# Shaping an antibody Fv against a RuvABC regulatory subunit

The target comes from the regulatory subunit of the bacterial RuvABC resolvasome, which processes Holliday junctions. Its site spans helices, strands and loops, with a hydrophobic patch bordered by polar and charged residues.

Target sequence: MIGRLQGILLEKQPPEILLNVQGVGYELLLPMTSFYDLPEIGQETTLFTHLVVREDAHLLFGFAQKTDRTLFRELIKTNGVWA

Starting Fv: VH: QVQLVQSGAEVKKPGSSVKVSCKASGGTFLDDAISWVRQAPGQGLEYLGYILPIIDAVNYNEKFKGRVTITADKSTSTAYMELSSLRSEDTAVYYCARSKGFETPRRTGFDVWGQGTMVTVSS VL: DVVMTQSPLSLPVTLGQPASISCRSSQSLLDDNGINYLNWFQQRPGQSPRRLIYKASNRDSGVPDRFSGSGSGTDFTLKISRVEAEDVGVYYCMQTFGYVFTFGQGTKLEIK

All structures and outcomes here are computed, not measured: each verdict on binding comes from assessing a predicted interface. Binder residues carry VH or VL, the others belong to the target, and numbering is sequential along each chain. Each round mutates the template, the best design so far.

## 1. VL Y99I

VL Tyr99, in CDR-L3, rests against Gln13 and Pro14. What happens if isoleucine takes its place?

By the model, binding is about as likely as before, and the template stays. Isoleucine keeps Gln13 but loses Pro14, while framework residue VH Lys74 leaves Leu75. Neither lost contact seems decisive.

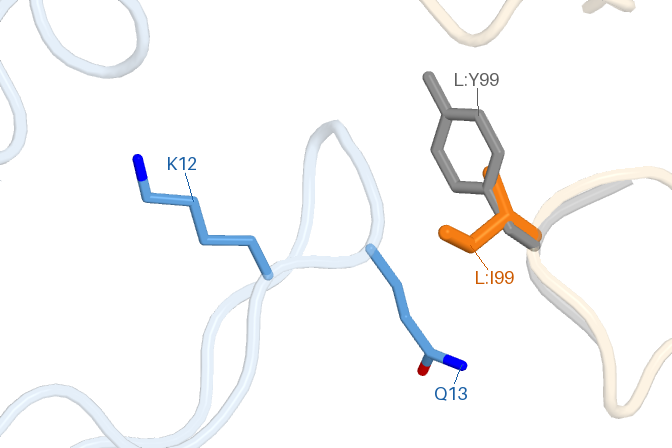
VL Y99I near Lys12 and Gln13, with the old binder laid onto the new pose, the old side chain gray, the new one orange and target residues blue. These views use one predicted model apiece and draw its polar contacts as dashes; a bond that most other predictions lack is treated as absent in the text.

## 2. VH D56F

VH Asp56, in CDR-H2, forms a backbone-to-backbone hydrogen bond with Met32. How does phenylalanine fare here?

The predicted chance of binding hardly moves, so aspartate stays. Phenylalanine only grazes Pro31 and Met32, and both the hydrogen bond and the VH Lys74 contact with Leu75 disappear. That bond alone appears dispensable.

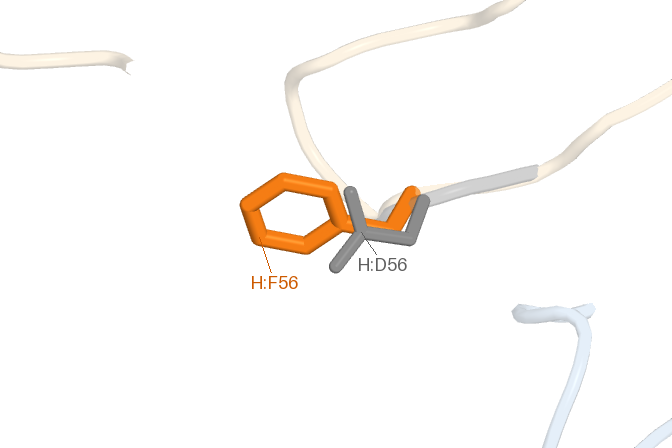
VH D56F, with no target residue near enough to draw.

## 3. VL Y99L

Back at VL Tyr99, beside Gln13 and Pro14, what does leucine do?

The model finds it about equally likely to bind, and the template is unchanged. Leucine retains only Gln13, which VH Arg106 now also touches. As with isoleucine, an aliphatic side chain seems adequate in this setting.

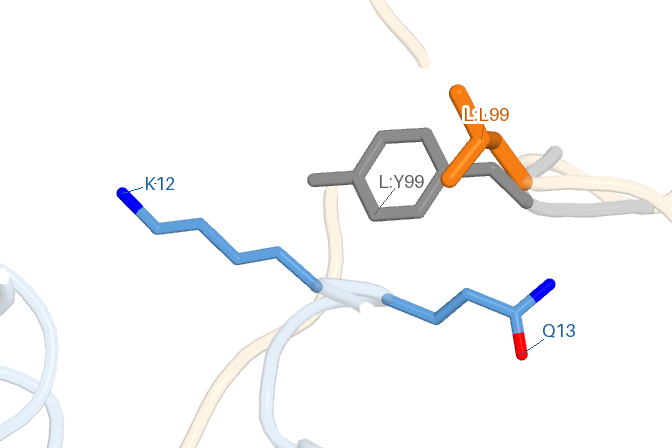
VL Y99L beside Lys12 and Gln13, with the old binder overlaid on the new pose.

## 4. VH I54E

VH Ile54, in CDR-H2, lies against the helical residues Phe72, Leu75 and Ile76. What follows from making it glutamate?

The variant is less likely to bind, by the model, and is set aside. No reliable pose emerges, so its contacts cannot be read. A plausible cause is the cost of burying a carboxylate among nonpolar side chains.

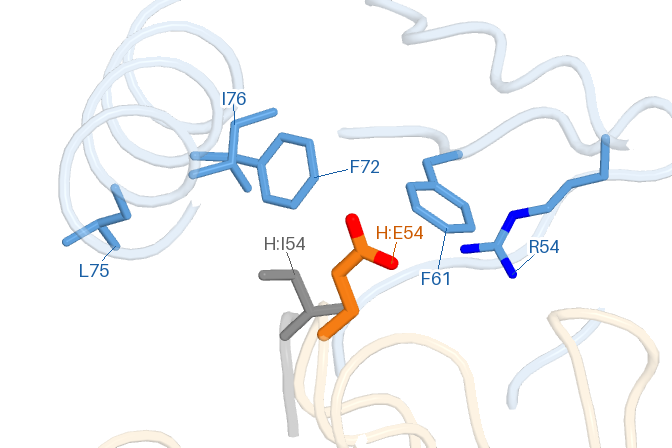
VH I54E with Arg54, Phe61, Phe72, Leu75 and Ile76.

## 5. VH V58A

VH Val58, in CDR-H2, leans on Met32. Does trimming it to alanine matter?

Binding is predicted to be about as likely, and valine remains. Alanine just brushes Pro14, Pro15 and Met32. VH Ile55 loses Phe63, but VH Ala57 picks up Met32, perhaps compensating for its smaller neighbor.

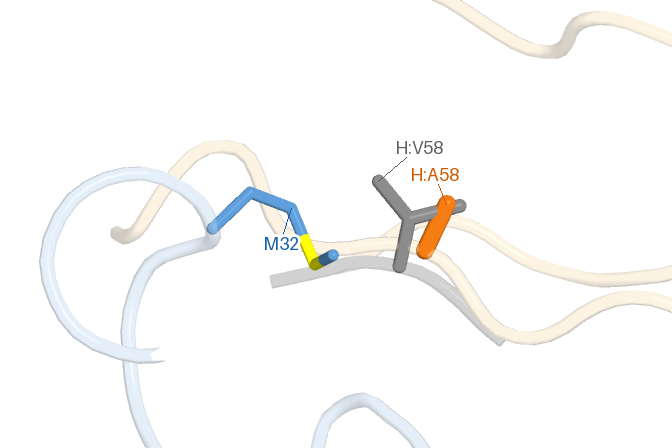
VH V58A next to Met32.

## 6. VH A57M

VH Ala57, in CDR-H2, sits against Pro15. What does the longer methionine do there?

By the model, this design is far less likely to bind, so alanine stays. The complex cannot be placed with confidence. Alanine probably occupies a tight space, where methionine would push the loop off the target.

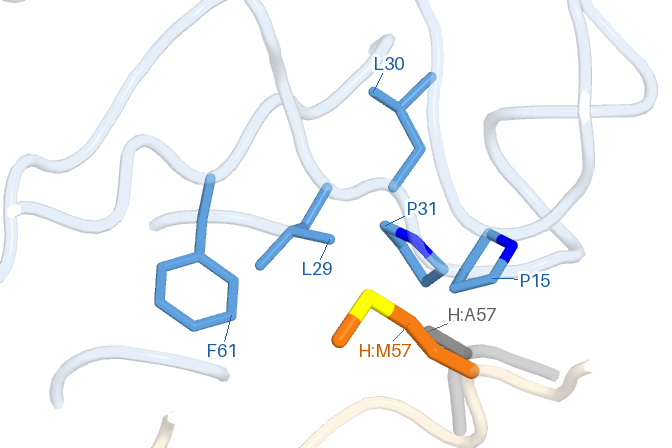
VH A57M among Pro15, Leu29, Leu30, Pro31 and Phe61.

## 7. VH V58I

Suppose VH Val58, resting on Met32, becomes isoleucine. Which way does the prediction go?

The variant is more likely to bind, by the model, and becomes the template. Its partner is still Met32, so no new contact explains the gain. The extra carbon may simply fit more snugly against methionine's flexible, nonpolar side chain.

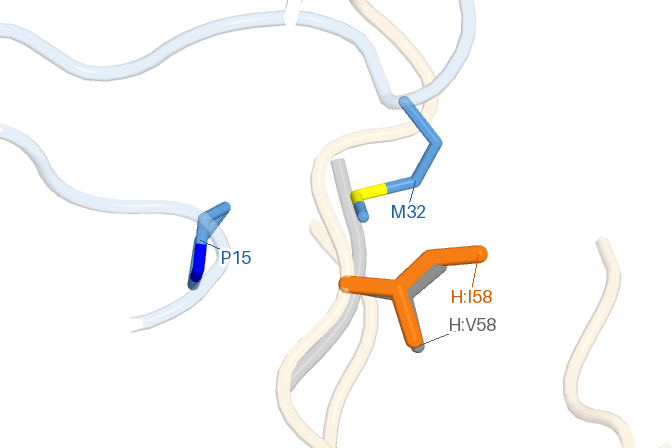
VH V58I beside Pro15 and Met32.

## 8. VL Y37R + VL F101D

Neither VL Tyr37 in CDR-L1 nor VL Phe101 in CDR-L3 touches the target steadily. What if they become arginine and aspartate?

The modelled likelihood of binding is much the same, and neither mutation is kept. Neither new residue makes a lasting contact. Elsewhere, VL Lys55 gains a salt bridge to Asp56, VH Ala57 meets Leu29 and VH Arg106 settles against Glu16, while VH Ile54 loses Trp82 and VH Lys74 loses Leu75. These shifts may cancel.

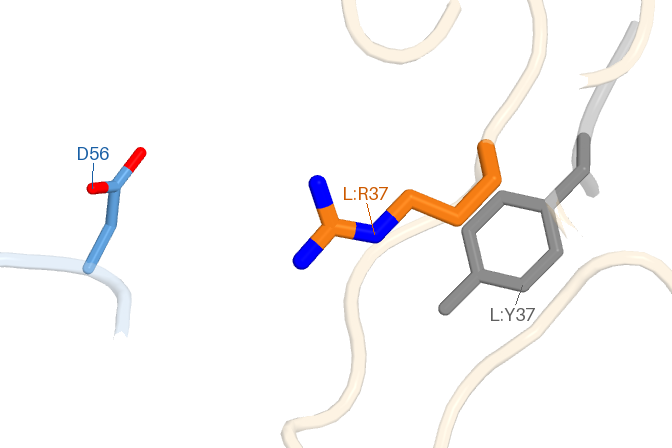
VL Y37R with the target's Asp56.

## 9. VH N59V

VH Asn59, in CDR-H2, hydrogen-bonds to the backbone of Pro14. How does valine compare?

The model makes binding far less likely and gives no dependable pose, so asparagine stays. Valine's side chain cannot donate a hydrogen bond to the proline carbonyl, and that bond may be what positions this end of the loop.

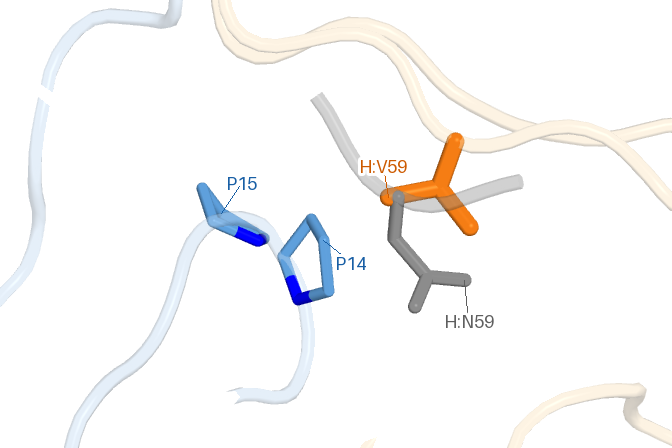
VH N59V near Pro14 and Pro15.

## 10. VH L52R + VL Y99K

In the current template, VH Leu52 in CDR-H2 skims Leu29, while VL Tyr99 hydrogen-bonds to Glu11 and touches Gln13 and Glu16. What comes of making both positive?

The pair is less likely to bind, by the model, and is dropped. Arginine lies against Leu29, as VH Ala57 now does, and lysine keeps only Gln13. Either a charge beside Leu29 or the loss of tyrosine's contacts could be responsible.

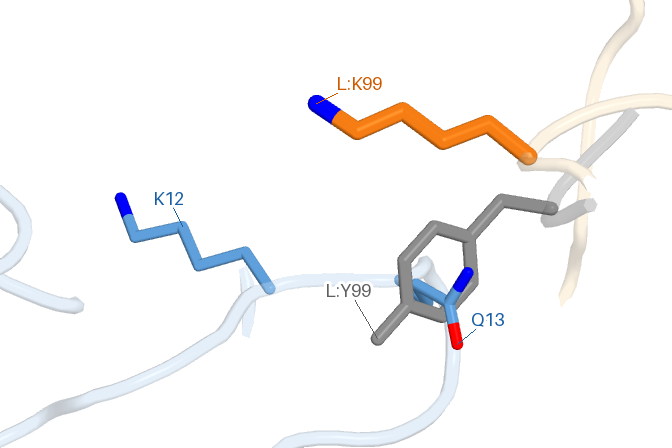
VL Y99K near Lys12 and Gln13, with the old binder superimposed on the new pose.

## 11. VH L30N + VH F102W

VH Leu30 in CDR-H1 touches Asn79, and VH Phe102 in CDR-H3 touches Arg54, Leu59 and Trp82. What do asparagine and tryptophan bring?

Binding becomes less likely in the model, so the template holds. Asparagine scarcely reaches Asn79, and tryptophan shifts to Val52, Phe61, Phe72 and Ile76. VH Ile54 loses Trp82 and VH Lys74 loses Leu75. The larger ring may crowd CDR-H2, though losing leucine could matter too.

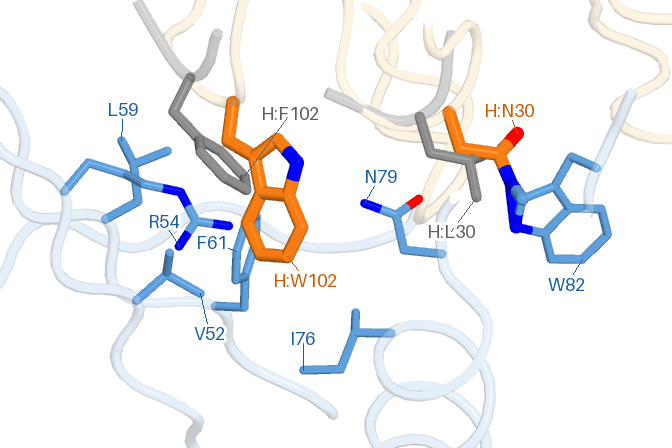
VH L30N + VH F102W with Val52, Arg54, Leu59, Phe61, Ile76, Asn79 and Trp82.

## 12. VH I55L

VH Ile55, in CDR-H2, nestles among Leu29, Leu30, Pro31, Phe61, Phe63 and Phe72. Does its isomer leucine behave differently?

By the model, it is about as likely to bind, and isoleucine is retained. Leucine keeps all those partners except Leu30, suggesting that hydrophobic bulk matters more here than exact branching.

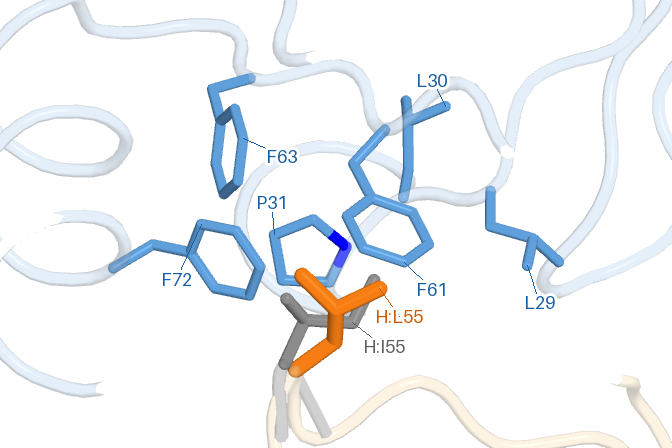
VH I55L among Leu29, Leu30, Pro31, Phe61, Phe63 and Phe72.

## 13. VH L30W + VL Y99L

VH Leu30 meets Asn79, while VL Tyr99 engages Glu11, Gln13 and Glu16. What happens with tryptophan at the first and leucine at the second?

This design is predicted to be less likely to bind and is not adopted. Tryptophan contacts Ile76, Asn79 and Val81 and hydrogen-bonds to Asn79. Leucine keeps only Gln13, and VH Lys74 loses Leu75. VL Y99L is neutral in round 3, which casts suspicion on tryptophan, but the tyrosine has different contacts to lose in this template.

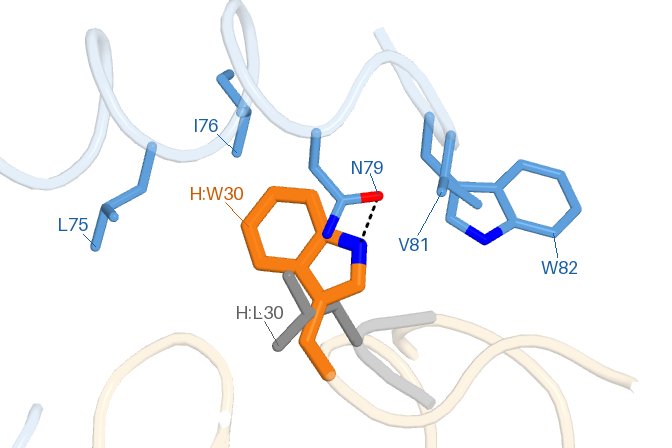
VH L30W with Leu75, Ile76, Asn79, Val81 and Trp82.

## 14. VH A57S + VH F102G

VH Ala57 rests on Pro15, and VH Phe102 on Arg54, Leu59 and Trp82. What if the first gains a hydroxyl and the second loses its side chain?

The result is far less likely to bind, by the model, and the template stands. Serine touches Pro15 and Met32 and hydrogen-bonds to the backbone of Leu30 and Met32. Glycine merely grazes Arg54, Ala57 and Leu59.

Elsewhere, VH Leu30 gains Val81, VL Tyr99 gains Pro14 and VH Arg107 forms a salt bridge with Glu27. However, VH Asp56 and VH Ile58 lose their holds on Met32, and VH Arg106 its salt bridge to Glu16. Serine's new bonds may pull CDR-H2 out of position, although this round cannot separate the mutations.

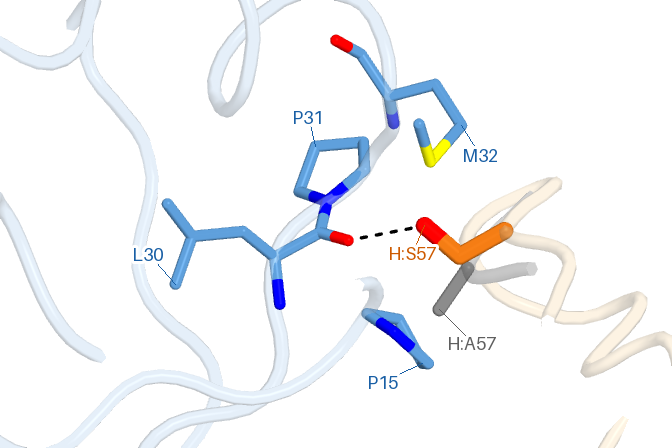
VH A57S near Pro15, Leu30, Pro31 and Met32.

## 15. VH I58L + VH R106Q

VH Ile58 lies on Met32, and VH Arg106 in CDR-H3 forms a salt bridge with Glu16. How do leucine and glutamine fare?

The model judges binding far less likely, and both are discarded. Leucine still meets Met32, whereas glutamine hardly reaches Glu16. The lost charge pair is the more obvious explanation, but leucine's different shape may contribute.

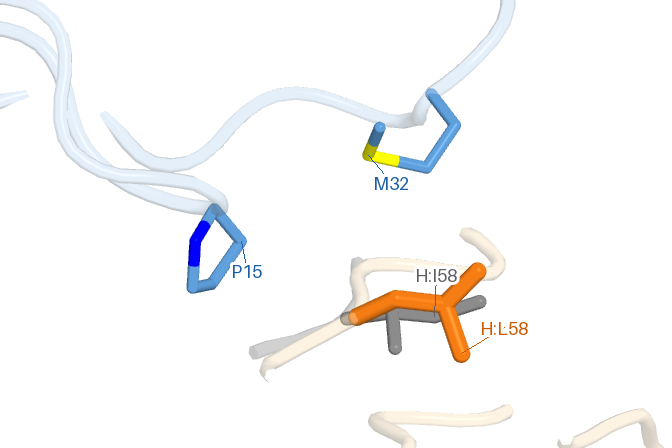
VH I58L beside Pro15 and Met32.

## 16. VH F102M

Consider VH Phe102 alone, against Arg54, Leu59 and Trp82. What changes with a flexible methionine?

The predicted chance of binding stays about level, so the template is unchanged. Methionine keeps Arg54 and Trp82 and trades Leu59 for Val81. An aromatic ring apparently is not required.

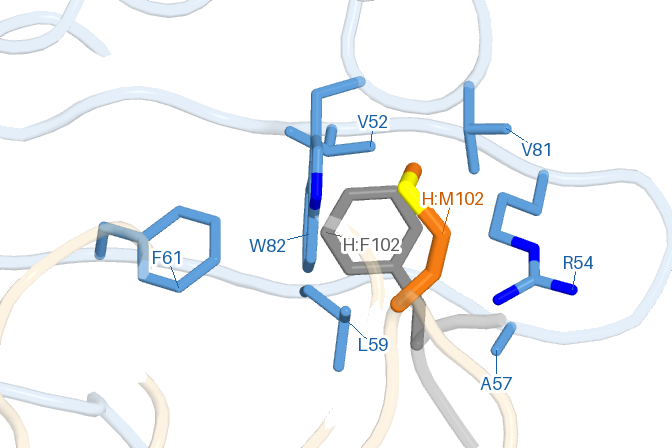
VH F102M with Val52, Arg54, Ala57, Leu59, Phe61, Val81 and Trp82.

## 17. VH D31Q + VH F102G

VH Asp31 in CDR-H1, paired with Arg54 in the starting design, now touches Val81. VH Phe102 still meets Arg54, Leu59 and Trp82. What do glutamine and glycine do together?

By the model, the pair is more likely to bind, and it becomes the template. Glutamine reaches both Val81 and Trp82, while glycine forms a backbone-to-backbone hydrogen bond with His58. Removing the ring may let CDR-H3 approach that strand, but neither mutation is tested alone. Glycine's presence here also points toward serine as the trouble in round 14.

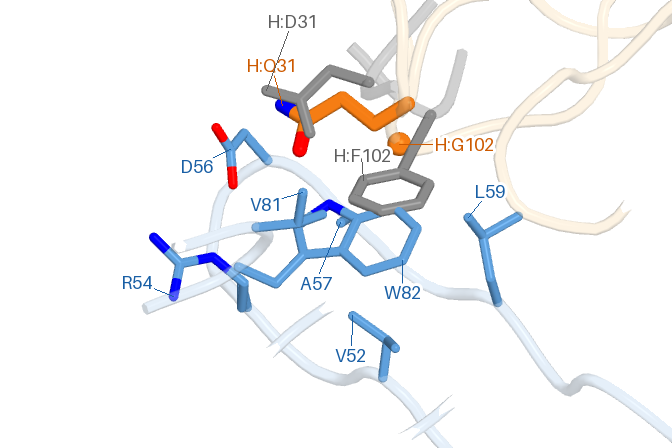
VH D31Q + VH F102G with Val52, Arg54, Asp56, Ala57, Leu59, Val81 and Trp82.

## The resulting design

The best design carries VH D31Q + VH V58I + VH F102G. By the model, it is far more likely to bind than the starting Fv, with moderate confidence in its predicted interface.

Final Fv: VH: QVQLVQSGAEVKKPGSSVKVSCKASGGTFLQDAISWVRQAPGQGLEYLGYILPIIDAINYNEKFKGRVTITADKSTSTAYMELSSLRSEDTAVYYCARSKGGETPRRTGFDVWGQGTMVTVSS VL: DVVMTQSPLSLPVTLGQPASISCRSSQSLLDDNGINYLNWFQQRPGQSPRRLIYKASNRDSGVPDRFSGSGSGTDFTLKISRVEAEDVGVYYCMQTFGYVFTFGQGTKLEIK

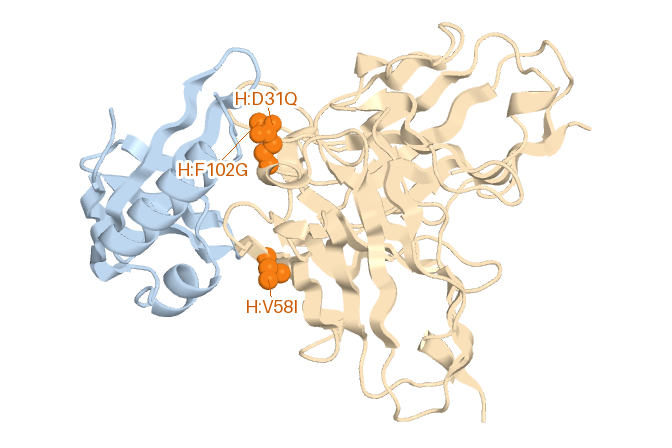
The whole final complex, with the target pale blue, the binder pale orange and side chains that differ from the start as orange spheres.

## What does this target want?

The predictions favor an interface centered on CDR-H2. Hydrophobic side chains suit VH 54, against Phe72, Leu75, Ile76 and Trp82, and VH 55, where isoleucine or leucine fits the neighboring patch. Small alanine is favored at VH 57, isoleucine at VH 58 against Met32, and asparagine at VH 59 for its bond to the Pro14 backbone.

Around this core, the predictions favor glutamine at VH 31 together with glycine at VH 102, arginine at VH 106 opposite Glu16, and leucine at VH 30, though all of these rest on paired mutations. VL 99 tolerates aliphatic replacements, at least in the starting design.

They argue against negative charge at VH 54, bulk at VH 57 and loss of the hydrogen-bond donor at VH 59. Less certainly, they disfavor serine at VH 57, tryptophan at VH 30 or VH 102, positive charges at VH 52 and VL 99 together, and neutralizing VH 106. Extra contacts alone do not make predicted binding more likely, especially when existing ones are displaced.